# Minibinder variants against ribosomal protein bS20

The target was bacterial small ribosomal subunit protein bS20.

Target sequence: MPLTSSAKKALSVSVRRKKENDLARAQVKNAVKSTRIGIKNTDSKISENLSVAYKELDEAAKKNVIHKNKASRLKSRLAKAALRAGLSPFSTTPAAKKPTTKKSAKAKSE

Starting binder: PHLSRRDARRMMSEELDKELDEMERALRRASRRGASRGELARIVSYYAMIMIFKIRTHMRNVHQ

In silico complex, binder last:
Amino acid sequence: MPLTSSAKKALSVSVRRKKENDLARAQVKNAVKSTRIGIKNTDSKISENLSVAYKELDEAAKKNVIHKNKASRLKSRLAKAALRAGLSPFSTTPAAKKPTTKKSAKAKSE
Amino acid sequence: PHLSRRDARRMMSEELDKELDEMERALRRASRRGASRGELARIVSYYAMIMIFKIRTHMRNVHQ
Repeated sequence: MPLTSSAKKALSVSVRRKKENDLARAQVKNAVKSTRIGIKNTDSKISENLSVAYKELDEAAKKNVIHKNKASRLKSRLAKAALRAGLSPFSTTPAAKKPTTKKSAKAKSE
Repeated sequence: PHLSRRDARRMMSEELDKELDEMERALRRASRRGASRGELARIVSYYAMIMIFKIRTHMRNVHQ
């Protein structure tokens, strides 16, 4: 029995949707690969990449591109990951240990 | 090109979320393994770059 016109059309739509989904996945995979290659070639930009990510998340929340809650969650995940590697998006210079009080500096001198 | 831009962007965002989760797991595995600070930093940098890419894809959606 030959396929009806409706059955033939339904099959064609299903095949097209699968191909479009596969293309989208391939585009993401290629973008991810390009990012990995870029990082390998620019190791000295690790701290800069963290700063940019933080700024982009803040900008997106400000412009309502993403919900504030999602931006806050992503920032927290990024900060946690950075701390695990001993990195900070913010400067953690000794200036954060200012001797505005005597207690910590005095203990060290002894 | 019948895949709506909204559907294509949604699929891309979902795939990027999967990559972020994988990188978090990779970071935790490397940390438990005692990987060097440099190796951990590279994983974190990749994680940050994927976040930047995800956000920039979302920001392009606002201009439509």

All structures and binding outcomes here were predicted by computation, and none was measured in an experiment.

## The second helix and its neighbours

The first design mutated the binder at two sites, H2D+V44Y. H2, in the N-terminal loop, had grazed target R16 and E20, while V44, in helix 2, had nestled among target L50, A81, A82, A85 and L87. The design ranked worse than the start and was dropped. It could not be placed reliably, perhaps because tyrosine overfilled the hydrophobic pocket, although D2 may have contributed.

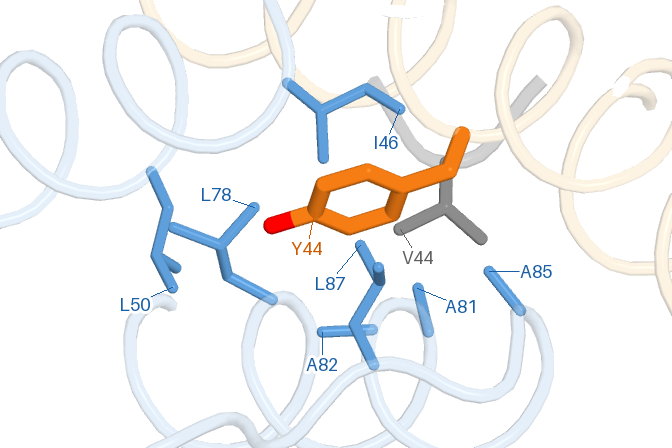
V44Y beside target L50, A81, A82 and A85, with the old side chain gray, the new one orange and target residues blue. Each close-up shows one of several predicted models, with close polar atoms joined by dashes; a bond that most other predictions lack is treated as absent in the text.

R37W+A48Y changed two helix 2 residues: R37 had brushed target A85, and A48 had rested against target N49 and L50. This pair ranked far worse, so the start remained the working design. No dependable binding geometry emerged. A ring probably could not fit where alanine's methyl group sat, but the tryptophan's effect was not separated.

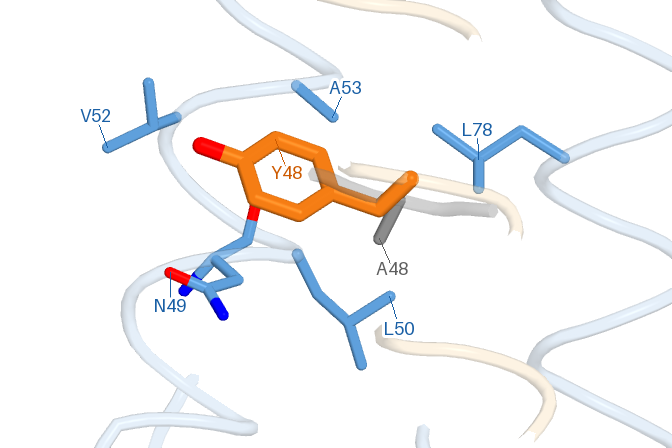
A48Y among target N49, L50, A53 and L78.

Next came E19D+S45N. In helix 1, E19 had touched target V32 and formed a salt bridge with target R36; in helix 2, S45 had touched target I46 and hydrogen-bonded to target N49. Ranking far better, this became the working design. N45 kept serine's partners, while D19 paired with target R25. The binder shifted, bringing its R9 onto target N64 and V65 and losing contacts made by its L3 and M11. The gain may have come from this repositioning, and neither mutation could be credited alone.

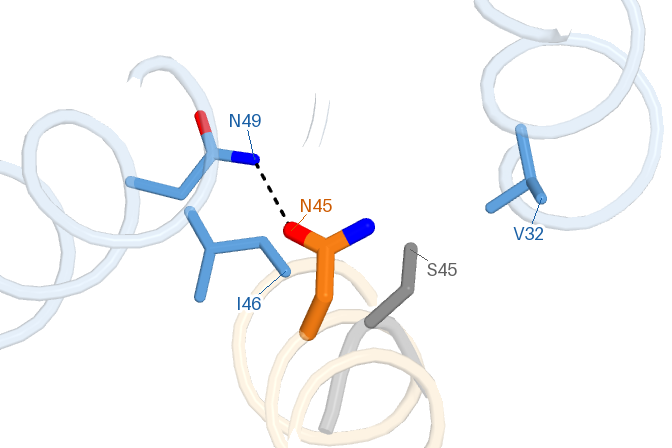
S45N near target I46 and N49, with the old binder overlaid on the new pose.

E24A+M49L replaced a helix 1 glutamate paired with target R77 and a helix 2 methionine then lying against target V28. The ranking hardly moved, and the pair was not kept. A24 had no lasting contact, and L49 met target N49, suggesting that the lost salt bridge was dispensable.

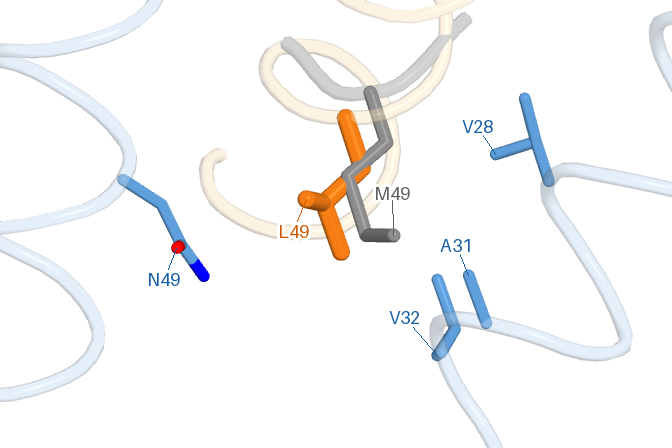
M49L with target V28, V32 and N49.

## Around target V28 and I39

In E15L+H58I, both original residues had engaged target R17: E15 in helix 1 by a salt bridge, and H58 in helix 2 by a hydrogen bond. H58 had also leaned on target V65. The design ranked better and was carried forward. L15 only skimmed target R25 and V28, and I58 target V28 and V65, but the binder moved again, settling its P1 against target L23, A24 and Q27. Releasing the polar links may have allowed a better overall fit.

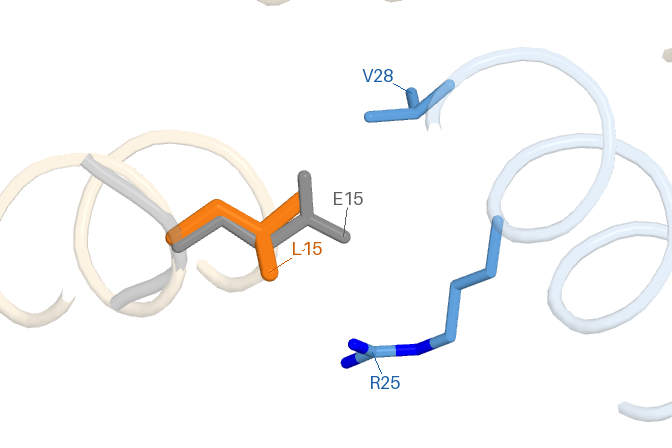
E15L near target R25 and V28, with the old binder overlaid on the new pose.

L15Y+S31Q altered that lightly engaged leucine and a helix 1 serine hydrogen-bonded to target R84. It ranked about the same and was set aside. Y15 lay more fully against target V28, whereas Q31 only grazed target R84, so a small gain and loss may have cancelled.

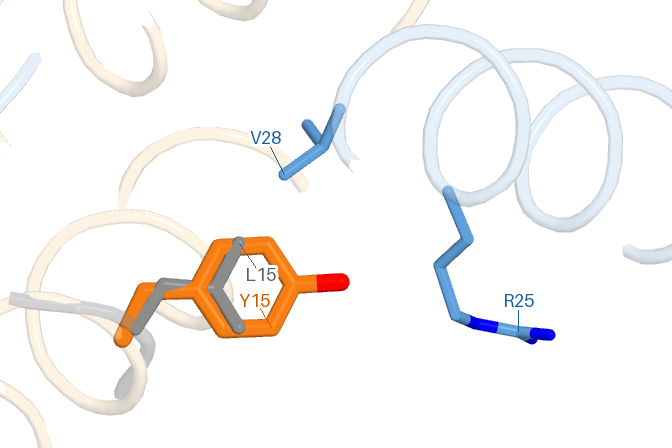
L15Y beside target R25 and V28.

Y46M+M49Q followed in helix 2, where Y46 had contacted target R36 and I39, and M49 target T35, I39 and N49. With the ranking essentially level, the working design stayed. M46 scarcely reached target I39, while Q49 held target I39 and N49. This patch seemed not to require an aromatic ring.

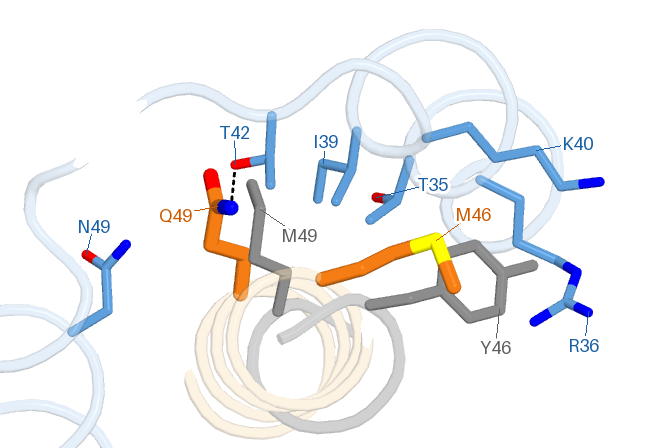
Y46M+M49Q with target T35, R36, I39 and N49.

## The first helix, from target A81 to V65

M23I+L27Y changed two residues resting on target A81, with M23 also against target L78. The result ranked much as before and was not adopted. Y27 hydrogen-bonded to the backbone of target A81 and reached target R84, but the shorter I23 made only faint contact, possibly offsetting that gain.

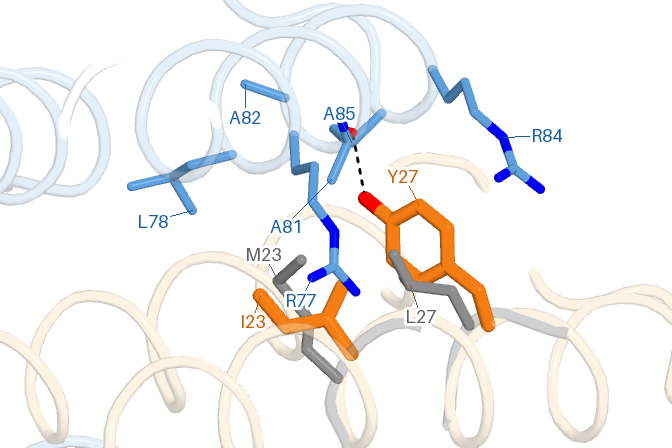
M23I+L27Y facing target L78, A81 and R84.

Before M12L+S31A, M12 had sat against target V65 and I66, and S31 had bonded to target R84. The ranking was similar, leaving the working design in place. L12 lightly touched target A60 and V65, and A31 had no stable partner. Neither original side chain appeared essential.

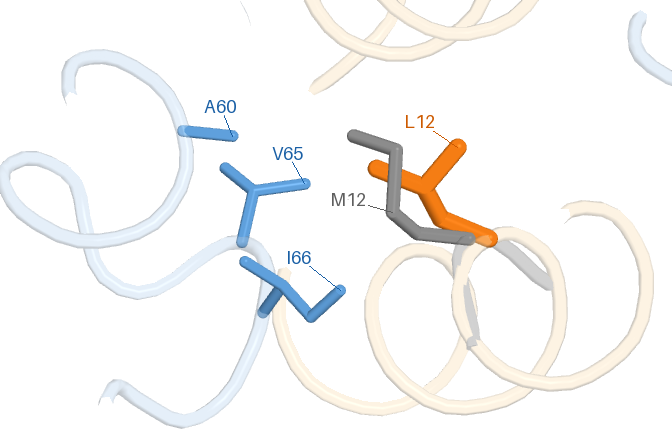
M12L near target A60, V65 and I66.

## Target T35 and the loop at target N64

F53T+K54I altered neighbours in helix 2. F53 had pressed on target T35, and K54 on target V28 and V32. The pair ranked better and entered the working design. T53 hydrogen-bonded to target T35 and fitted against target A31 and V32, while I54 kept only slight contact with lysine's former partners. Binder M51 also gained target L57. Threonine's hydroxyl and methyl groups plausibly suited this mixed surface, though removing a charge beside two valines may also have helped.

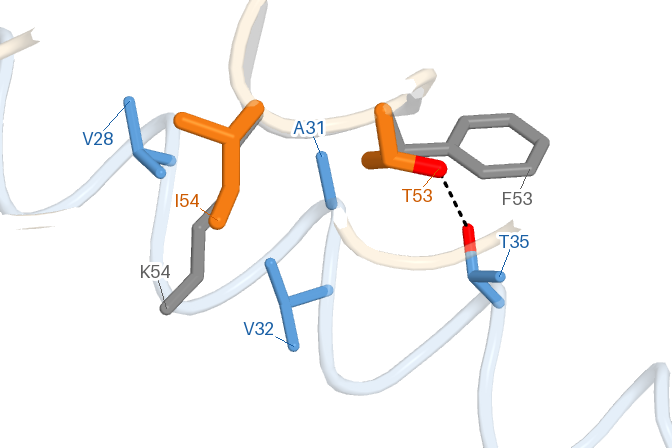
F53T+K54I against target V28, A31, V32 and T35.

R9G+L40N involved both helices. R9 had lain along target N64 and V65, hydrogen-bonding to the former's backbone and to target H67; L40 had touched target A85. The design ranked about level and was not retained. G9 merely brushed the target loop, while N40 preserved leucine's contact. New packing of binder M12 on target A60 and binder I58 on target V28 may have compensated.

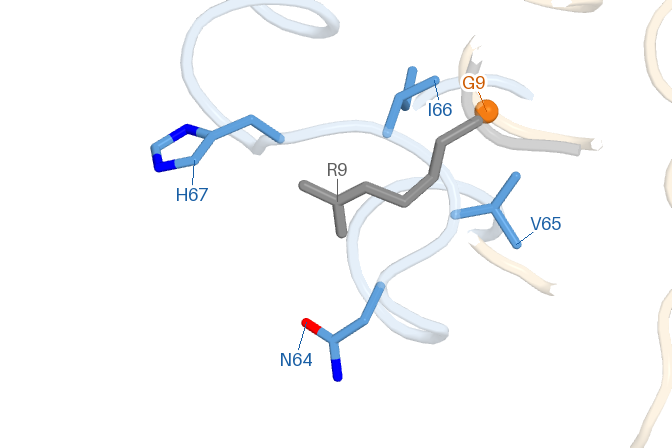
R9G beside target N64, V65, I66 and H67.

## The flanks of the interface

L27I+R42T exchanged the helix 1 leucine on target A81 and a helix 2 arginine that hardly reached target I46. No real change in rank followed, and neither mutation was kept. Both replacements reproduced the earlier contacts, which probably explained the tie.

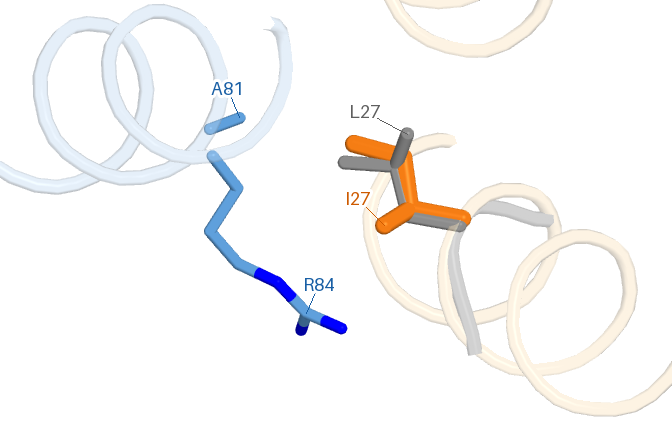
L27I near target A81 and R84.

S13D+K18E added negative charge to helix 1, where S13 had grazed target K70 and K18 had lacked a steady partner. It ranked alongside the working design without replacing it. D13 only skimmed target I66 and K70, and E18 stayed unengaged, so the acids apparently found no useful pairing.

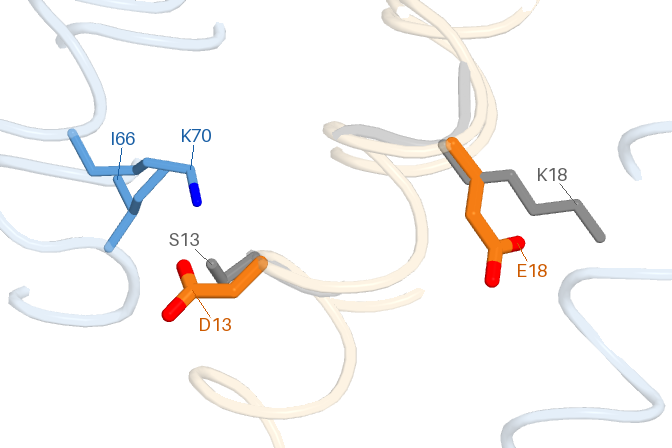
S13D+K18E with target I66 and K70.

D17L+R56L replaced two charged residues: D17 in helix 1 had formed salt bridges with target K70 and R77, and R56 in helix 2 with target E56. The rank held steady, as did the working design. L17 brushed target L74 and R77, and L56 still lay against target E56. These bridges may have contributed little, as is common for ion pairs exposed to water.

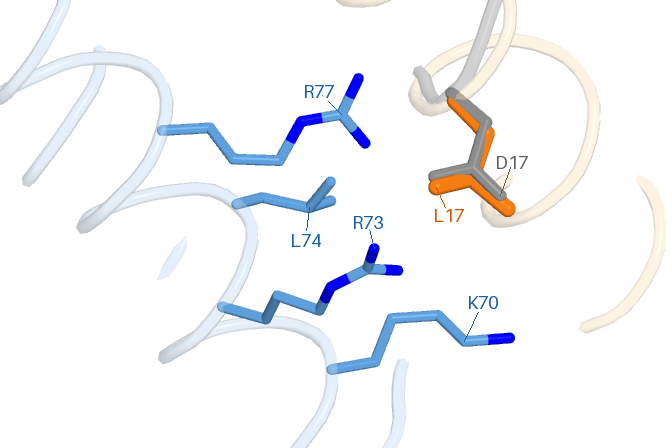
D17L among target K70, L74 and R77.

K18E+S31A recombined two earlier mutations, at the unengaged lysine and the serine bonded to target R84. It too ranked about the same and was left behind. Neither new residue held a target contact, again suggesting that the serine's hydrogen bond mattered little.

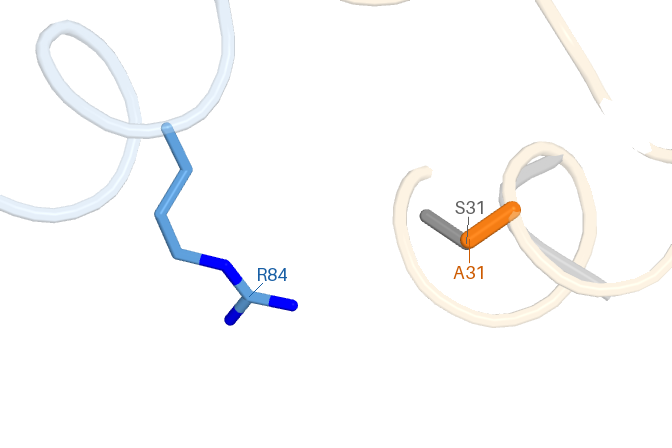
S31A beside target R84.

## Around target L74 and A60

L16Y+M59L changed a helix 1 leucine against target L74 and a helix 2 methionine against target A60, K63 and V65. This design ranked worse and was discarded. Y16 added target L57, but L59 lost target A60, and binder H2, D7 and E14 lost polar links to target E20, R17 and R25, respectively. The bulkier ring may have displaced helix 1, or leucine may have lacked methionine's reach.

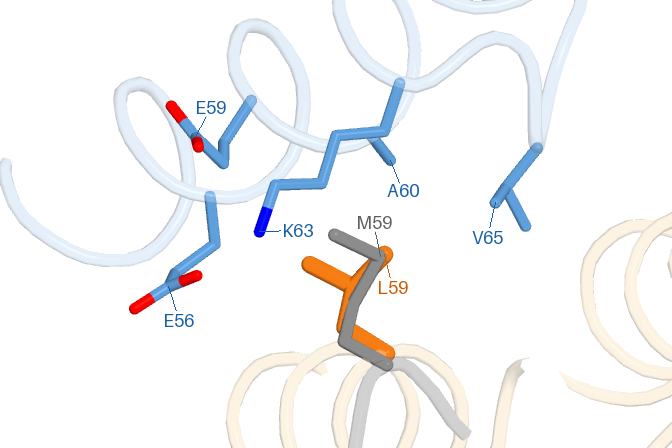
M59L near target A60, K63 and V65.

## The interface as a whole

The best design combined E19D+S45N, E15L+H58I and F53T+K54I, and it ranked far better than the start.

Final binder: PHLSRRDARRMMSELLDKDLDEMERALRRASRRGASRGELARIVNYYAMIMITIIRTIMRNVHQ

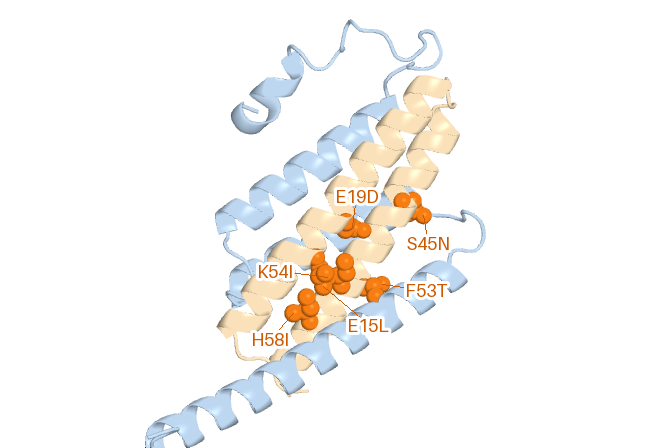
The final complex, with the target pale blue, the binder pale orange and side chains that differ from the start as orange spheres.

The predictions favored compact side chains along binder helix 2: valine at 44 against target A81 and A82, alanine at 48, and the hydrogen-bonding N45 and T53 facing target N49 and T35. Aliphatic residues supplied much of the remaining packing, including binder L16 on target L74 and binder M59 on target A60 and V65. Binder M51, I52 and I55 also made contact but were never varied. Aspartate at 19 and nonpolar residues at 15, 54 and 58 were favored too, each as half of a pair.

The predictions tolerated losing the polar links at binder positions 9, 17, 24, 31 and 56 in separate designs, and did not reward extra acids at 13 and 18. They argued against tyrosine at 16, 44 and especially 48, although each was tested with a second mutation, while accepting the same ring at 15 and 27.